# Substitutions in a minibinder against a Gemella oxidoreductase

The target was an NAD(P)H-dependent oxidoreductase from Gemella, possibly a single domain of it.

Target sequence: MRQKELLEQWKSAEVVFIYMPLHNFNVVSKFKDYIDNIMIVNETFKCEVESLIGLDDSNKQITFIITSGGEFDKHIQYTNLDFAVQYVRGVFSILGIDKVKVIRVEGLDLAFNNKEKIVEKGISDLKEWIDEFSSRNK

Starting binder sequence: MNGSIYLIIASPGGPLLVAHFDLESPESLEEALARVRARRGDPHAAQILRFVVRLLEEYERRRREQ

Predicted structure:
């Protein structure tokens, strides 16, 4: 079964890298479908009285890279529209995963000559995260 | 799992790419890169490839430094 295969692959993963563009202020719809295939009661989380308990390996490392054409951290109204990041952090927290790094690569379409610089900054942030994670596991 | 990396790449309106890399299998790495390169119609394909390549280079470097 396709869902069983996705679930087993998810459970075995120690390092997960997720890359997507911001779409309509949220995650891409196919990613939500993927989440629906791995958030399974008694497989990746369980229900207790008045609480949800994550069953995933707490050492699983998640890196969430999200890109956008515009810049959304400049305006207060945009900070209230951070649905994609809030969703990803919230869902993985329910699964018992607290090692989540978010890398924002914004403004890709605002300034023609800055696109490569913005991407390189995102890659630098990724490198720093991998360095930080490796040091903490020693 | 030895060097096991799970990659999830999404784009609007397109299929989700889910790839498992094994750093000790060059064939699995090349297959995953080929799948990333084959994402037709994705305006961000070149950027995605650059992130994936850099991620693999950094992860492999850290594995060797143990």
């Amino acid at each position: 079964m396709r869902q069983k295969e996705l679930l087993e692959q998810w459970k075995s993963a120690e390092v997960v890298f997720i890359y997507m563009p911001l779409h309509n202020f949220n995650v891409v719809s196919k990613f939500k479908d993927y989440i629906d295939n791995i958030m399974i009661v008694n497989e990746t989380f369980k229900c207790e009285v008045e609480s949800l308990i994550g069953l995933d390996d707490s050492n699983k490392q998640i890196t969430f890279i999200i890109t956008s054409g515009g810049e959304f951290d400049k305006h207060i109204q945009y900070t209230n529209l951070d649905f994609a990041v809030q969703y990803v952090r919230g869902v993985f927290s329910i699964l018992g995963i607290d090692k989540v790094k978010v890398i924002r690569v914004e403004g890709l379409d605002l300034a023609f000559n800055n696109k490569e610089k913005i991407v390189e900054k995102g890659i630098s942030d990724l490198k720093e995260w991998i360095d930080e994670f490796s040091s903490r596991n020693k | 799992m030895n060097g096991s990396i799970y990659l999830i790449i999404a784009s609007p309106g397109g299929p989700l790419l889910v790839a498992h890399f094994d750093l000790e299998s060059p064939e699995s790495l090349e297959e995953a890169l080929a799948r990333v390169r084959a994402r037709r119609g994705d305006p961000h394909a070149a950027q995605i490839l650059r992130f994936v390549v850099r991620l693999l280079e950094e992860y492999e470097r850290r594995r060797r430094e143990q």

All structures and binding outcomes here were predicted by computation, and none was measured in an assay.

## Q47E + E58D

In the binder's second helix, Q47 rested against target V119, and E58 against target K127 and I130. The Q47E + E58D mutant was likely to bind far less avidly than the parent sequence. It could not be placed reliably on the target. A new charge beside valine or a shorter side chain at 58 may have disturbed the helix's fit.

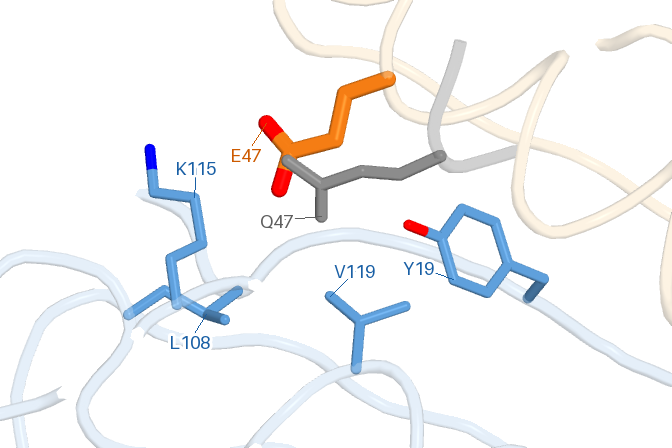
Q47E with target Y19, L108, K115 and V119; in all close-ups the old side chain is gray, the new one orange and target residues blue. Throughout, dashed lines are the polar contacts of just the one model drawn; the text goes by what most predictions agree on, which may be fewer bonds.

## I8P + R61V

I8, in the binder's first strand, formed backbone hydrogen bonds with target F17 and Y19 and touched target I18, F31 and Y34. Binder R61, in the second helix, formed a salt bridge with target D131 but lay near the like-charged K127. Predicted binding under I8P + R61V was impaired, and no dependable binding mode emerged. Proline lacks the amide hydrogen needed for strand pairing, a plausible cause, although the salt bridge was also removed.

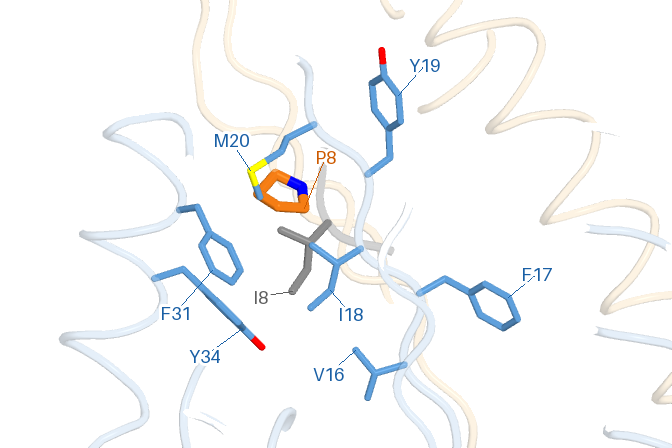
I8P with target V16 through M20, F31 and Y34.

## Y6E

Y6, in the binder's first strand, paired with the backbone of target V15 and F17, touched target Q9, W10, A13 and V16, and hydrogen-bonded to target Y34. With Y6E, modelled binding improved over the parent sequence, and the substitution was carried forward.

E6 kept the pairing and the V16 and Y34 contacts, and added a hydrogen bond to the target W10 backbone. Binder S4 gained hydrogen bonds to the backbone of target S12 and E14, and binder V18 reached target L6. Replacing the bulky ring may have let the strand settle closer and pair further along.

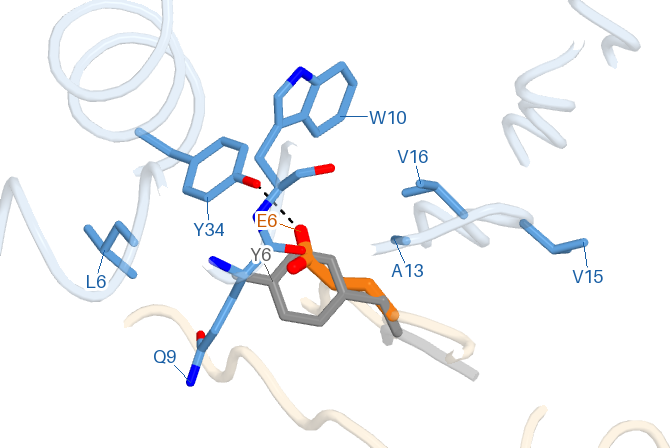
Y6E with target L6, Q9, W10, A13, V15, V16 and Y34.

## G41D

G41 sat in a binder loop and had no lasting contact with the target. The G41D mutant was expected to bind about as well as the parent sequence and was not kept. D41 also stayed clear of the target, which probably explained the tolerance.

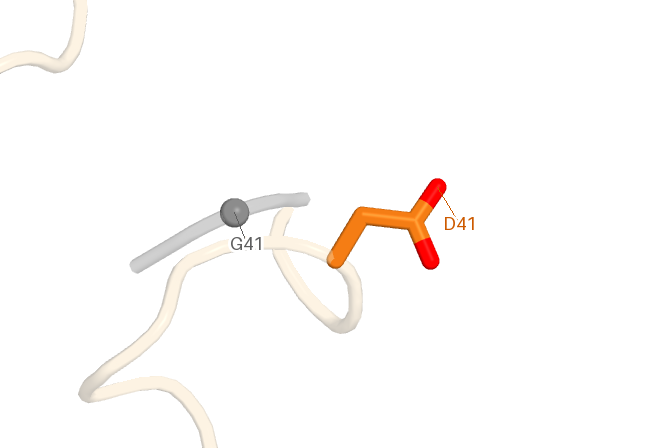
G41D, with no target residue near enough to draw.

## F51K + Y59E

In the binder's second helix, F51 nestled among target Y19, I65, V105, G122 and I123, while Y59 lay against target F17 and I130. Computed binding under F51K + Y59E was impaired. K51 retained only target I123, E59 met target S134 instead, and binder L55 lost target F17. Charged side chains probably covered this largely nonpolar surface less well than aromatic rings.

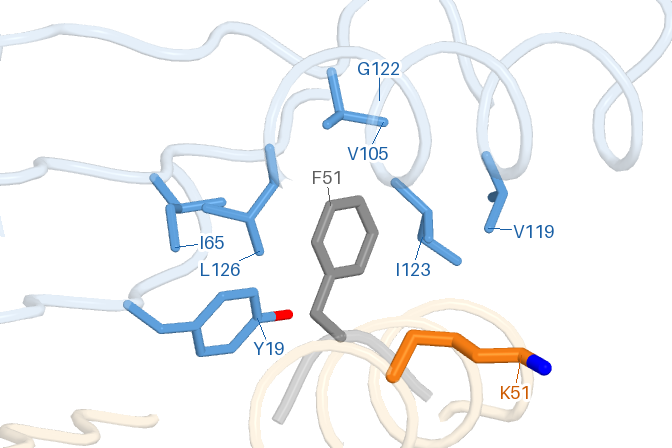
F51K with target Y19, I65, V105, V119, G122, I123 and L126.

## L7R + A10K

In the binder's first strand, L7 touched target F17, while A10 paired with the backbone of target Y19 and touched target V28. With L7R + A10K, predicted binding deteriorated sharply versus the parent sequence. The model found no convincing complex. Long, charged side chains may have been hard to fit against the target's hydrophobic strand.

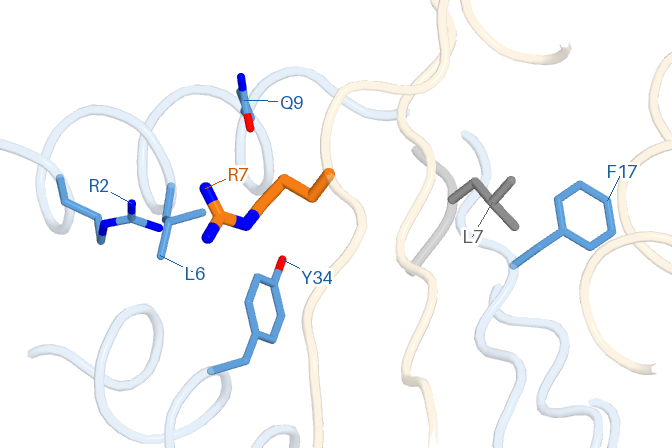
L7R, superimposed on the parent's pose, with target R2, L6, Q9, F17 and Y34.

## E24Q + E60Y

Neither binder E24, in a loop, nor E60, in the second helix, engaged the target consistently. The E24Q + E60Y mutant was likely to bind about as avidly as the parent sequence and was set aside. Both new residues remained off the interface. Elsewhere, binder H20 gained target Q9, while binder R50 lost its salt bridge to target E120, among other shifts with little apparent net effect.

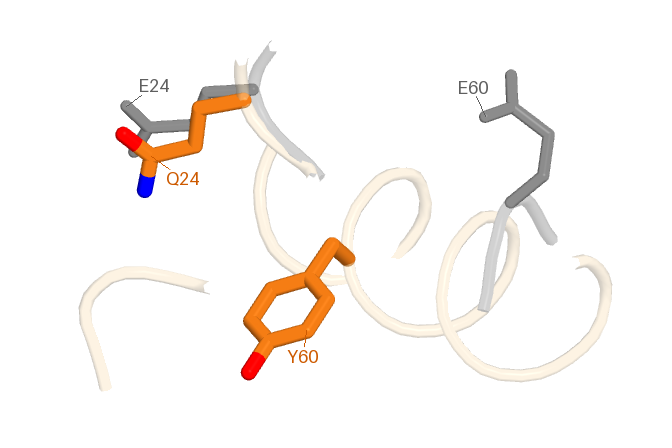
E24Q + E60Y, with no target residue close enough to show.

## E24Q

The substitution at binder E24, the loop residue away from the target, was next made alone. Predicted binding under E24Q was preserved, and the parent sequence stayed in place. Q24 found no partner. Binder R50 again lost target E120 and binder F51 lost target I65, suggesting that neither contact was essential.

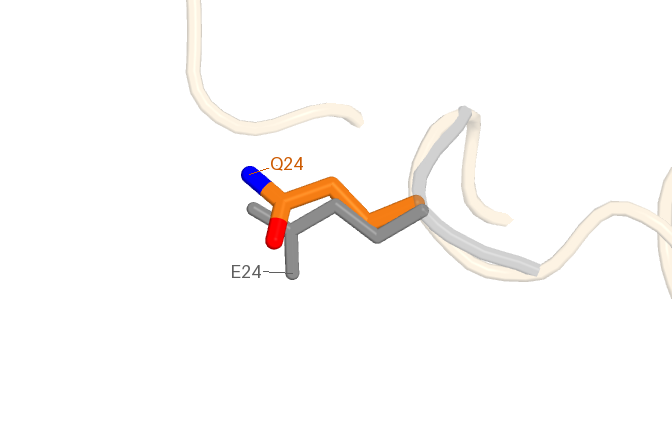
E24Q, with no target residue within drawing range.

## I8W + S11Y

Binder I8 fitted among target V16, I18, F31 and Y34, and S11, in the loop after the strand, grazed target P21 and V28. With I8W + S11Y, modelled binding fell far below that of the parent sequence. No trustworthy pose was obtained. Tryptophan may have overfilled a pocket suited to isoleucine, though tyrosine could also have crowded the loop.

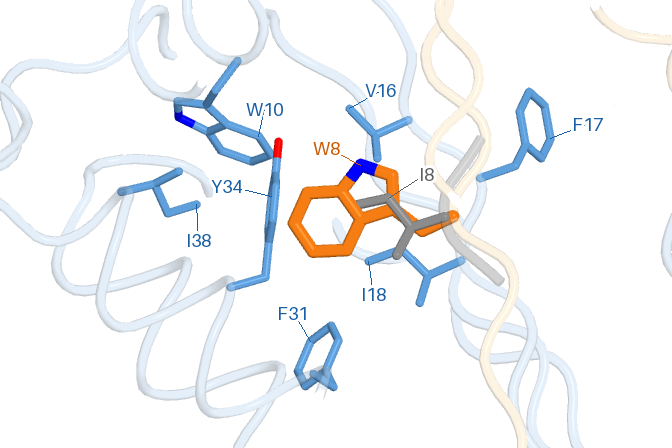
I8W with target W10, V16, F17, I18, F31, Y34 and I38.

## P12L + F51L

Binder loop residue P12 lay against target P21 and H23, and binder F51 occupied the patch around target Y19 and I123. The P12L + F51L mutant was expected to bind less avidly than the parent sequence. L12 kept proline's partners, but L51 touched only target I123 and L126, losing Y19, I65, V105 and G122. Leucine may have lacked the ring's reach, and the loop may also have missed proline's rigidity.

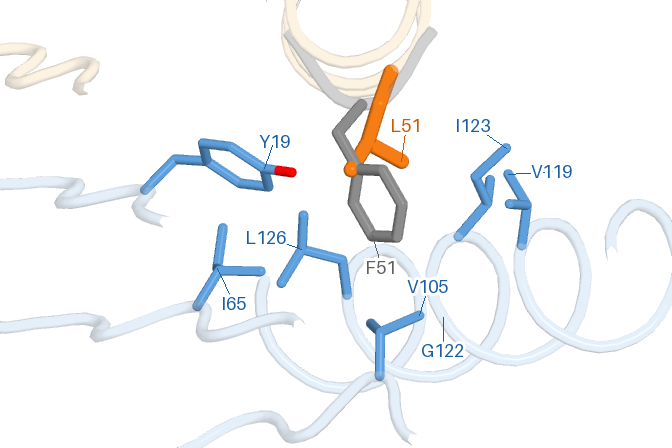
F51L with target Y19, I65, V105, V119, G122, I123 and L126.

## I5E + F51Q

I5, early in the binder's first strand, touched target F17, and binder F51 filled the patch beside target Y19. Computed binding under I5E + F51Q was severely impaired. The binder shifted, E5 lost hold of the target, Q51 kept only target I123, and binder E6 no longer paired with target V15. Polar replacements in both strand and helix probably loosened their shared hydrophobic grip.

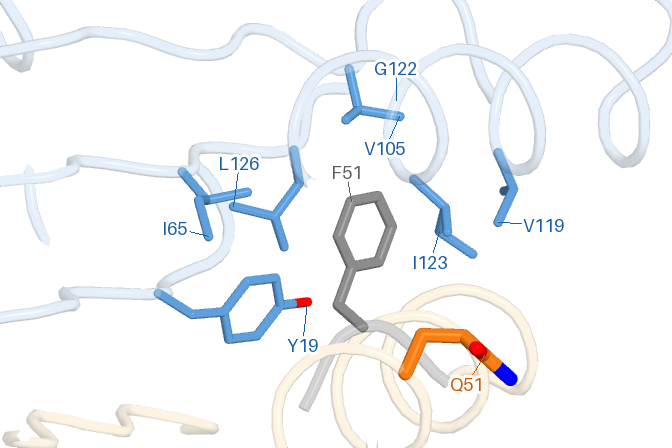
F51Q with target Y19, I65, V105, V119, G122, I123 and L126.

## I9R

I9, in the binder's first strand, leaned on target Y19. With I9R, predicted binding deteriorated greatly versus the parent sequence, and the binder's placement became uncertain. This substitution was enough on its own. Arginine probably put a long, charged group where a compact, strand-favoring hydrophobic residue fitted.

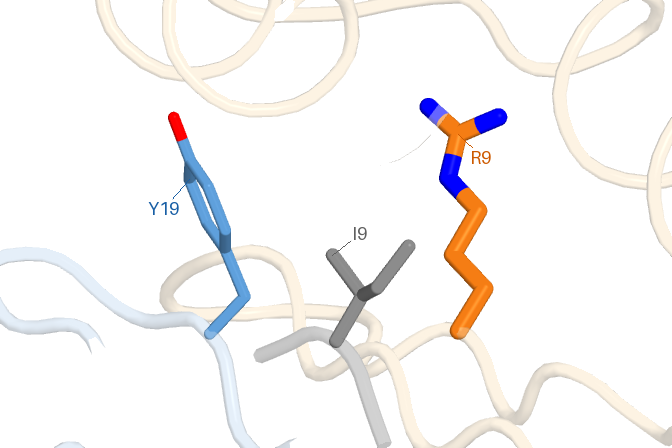
I9R, overlaid on the parent's pose, with target Y19.

## S11D + R50S

Binder S11 brushed target P21 and V28. R50, in the binder's second helix, formed salt bridges with target E116 and E120 and touched target V119 and I123. The S11D + R50S mutant was likely to bind about as well as the parent sequence and was not retained. D11 kept the glancing contacts, while S50 lost all of arginine's. The salt bridges probably contributed little, as is common for those exposed to water.

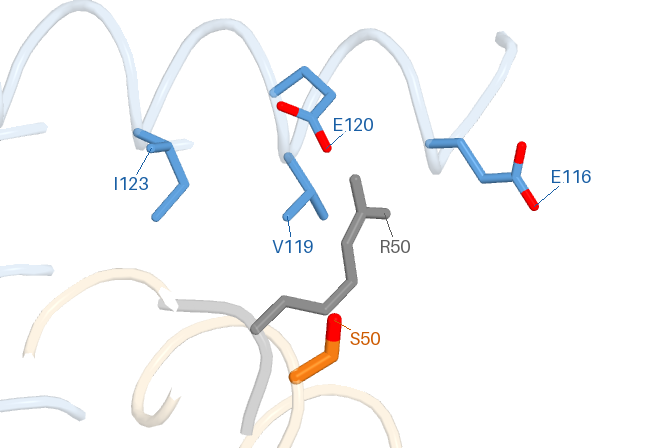
R50S with target E116, V119, E120 and I123.

## G14V + E60Y

Binder G14, in a loop, only skimmed target K30, and binder E60 lay off the interface in the second helix. Predicted binding under G14V + E60Y was improved, and this mutant became the parent sequence.

V14 still only skimmed K30, and Y60 found no partner. Binder H20 gained target Q9, but that had also happened without benefit in other mutants, so the contacts did not explain the result. E60Y had been neutral alongside E24Q, hinting that valine helped by restricting the loop, but G14V was never tested alone.

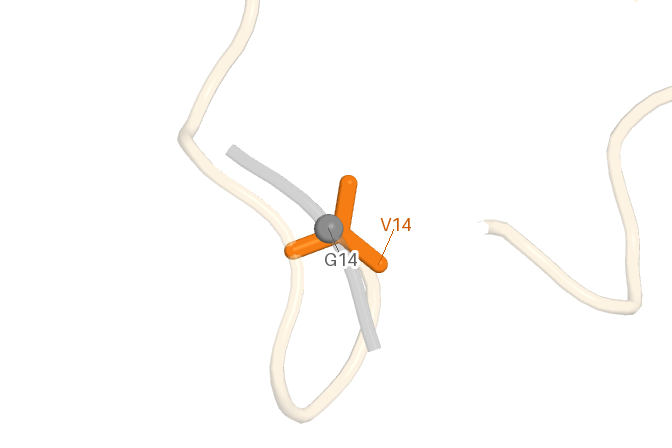
G14V, with no target residue near enough to draw.

## D22S + L33K

Binder D22, in the second strand, and L33, in the first helix, both lacked persistent target contacts. With D22S + L33K, modelled binding improved over the parent sequence, and both substitutions were carried forward.

Neither new residue engaged the target. The binder's N-terminus did, with M1 reaching target R136, N2 hydrogen-bonding to the target S12 backbone, and I5 exchanging target F17 for V15. Binder A10 lost target V28, and binder H44 lost target P21. The effect was presumably indirect and could not be assigned to either substitution.

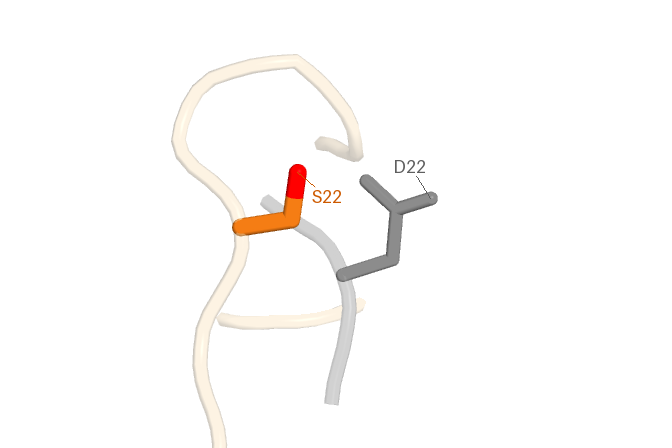
D22S, with no target residue close enough to show.

## A10K + L23I

Binder A10 paired with the backbone of target Y19 and touched target M20, while binder loop residue L23 lay against target W129, I130 and F133. The A10K + L23I mutant was expected to bind less avidly than the parent sequence. K10 kept the pairing and exchanged M20 for target P21 and V28. I23 lost I130, and binder L7 lost target Y19. Either the longer lysine or isoleucine's different branching may have worsened the fit.

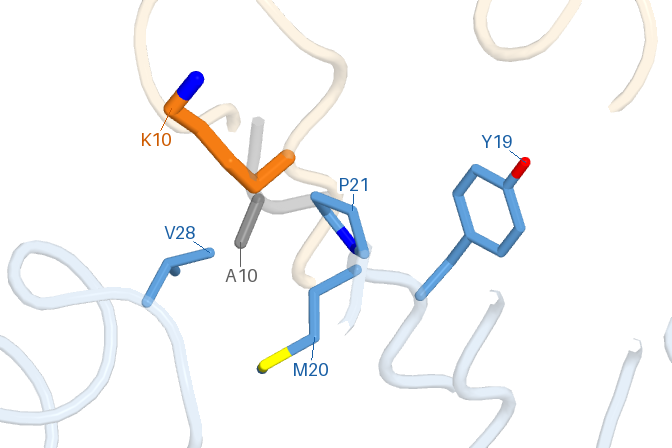
A10K with target Y19, M20, P21 and V28.

## L23Q + R62Y

Binder L23 covered target W129, I130 and F133. R62, in the binder's second helix, formed a salt bridge with target D131 near the like-charged K127. Computed binding under L23Q + R62Y was impaired. Q23 left the target, and Y62 traded the salt bridge for contact with target S134 and a hydrogen bond to its backbone. The binder shifted, losing target contacts at M1 and N2. Losing the nonpolar anchor, the charge pair or both probably caused the decline.

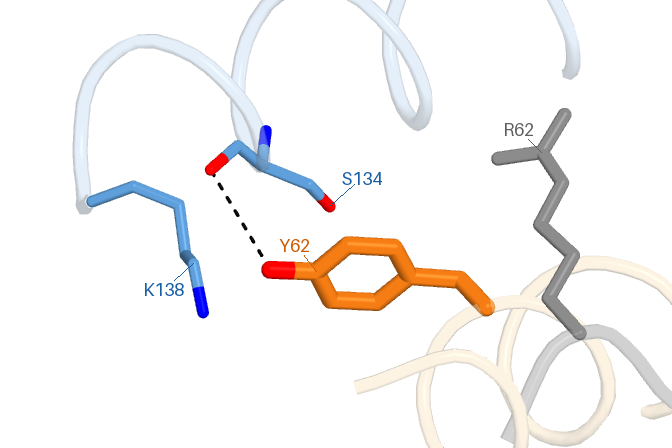
R62Y with target S134 and K138, the old binder overlaid on the new pose.

## I9G + H20N

Binder I9 rested on target Y19, and H20, in the binder's second strand, touched target Q9 and A13. With I9G + H20N, predicted binding deteriorated steeply versus the parent sequence, leaving no reliable arrangement of the complex. Glycine removed the hydrophobic side chain and tends to destabilize strands. That was consistent with the sensitivity seen for I9R, although H20N may have contributed.

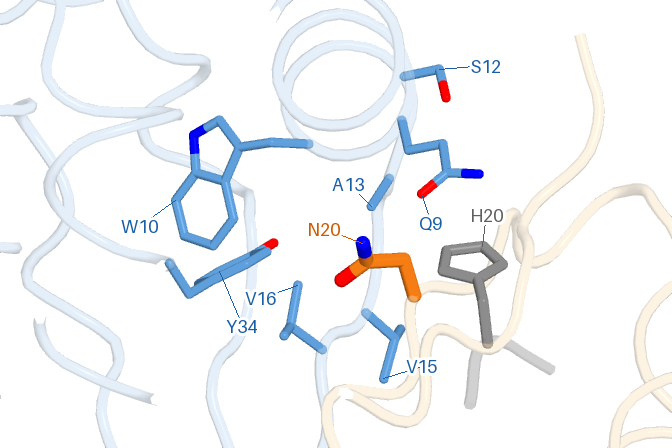
H20N with target Q9, W10, S12, A13, V15, V16 and Y34.

## The final design

The best design carried Y6E + G14V + D22S + L33K + E60Y. It was predicted to bind far better than the starting binder, with a confidently modelled interface.

Final binder sequence: MNGSIELIIASPGVPLLVAHFSLESPESLEEAKARVRARRGDPHAAQILRFVVRLLEEYYRRRREQ

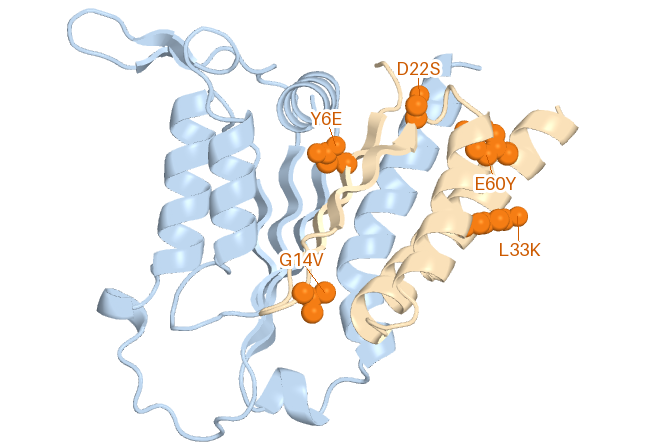
The final complex, with the target pale blue, the binder pale orange and side chains that differ from the start as orange spheres.

## What the predictions favored

The predictions favored a binder strand, residues 4 to 10, paired with the backbone of target E14 to Y19. The best design kept hydrophobic side chains at binder 5, 7, 8 and 9 and alanine at 10, with I8 against target I18, F31 and Y34, and I9 against target Y19. At binder 6, hydrogen-bonding glutamate was preferred to tyrosine.

Beside the strand, they favored nonpolar cover for the target helix running from V119 to F133, supplied by binder F51, L55, Y59 and L23. Every mutant replacing F51 or L23 fared worse, though each carried a second substitution.

Changes to avoid were arginine at binder 9 and, on the evidence of paired substitutions, proline or tryptophan at 8, glycine at 9, and charge at 5, 7 or 10. The salt bridges of binder R50 appeared dispensable, while the value of those to target D131 remained unresolved. Positions with little or no target contact tolerated change and sometimes improved predicted binding, for reasons the contacts left unclear.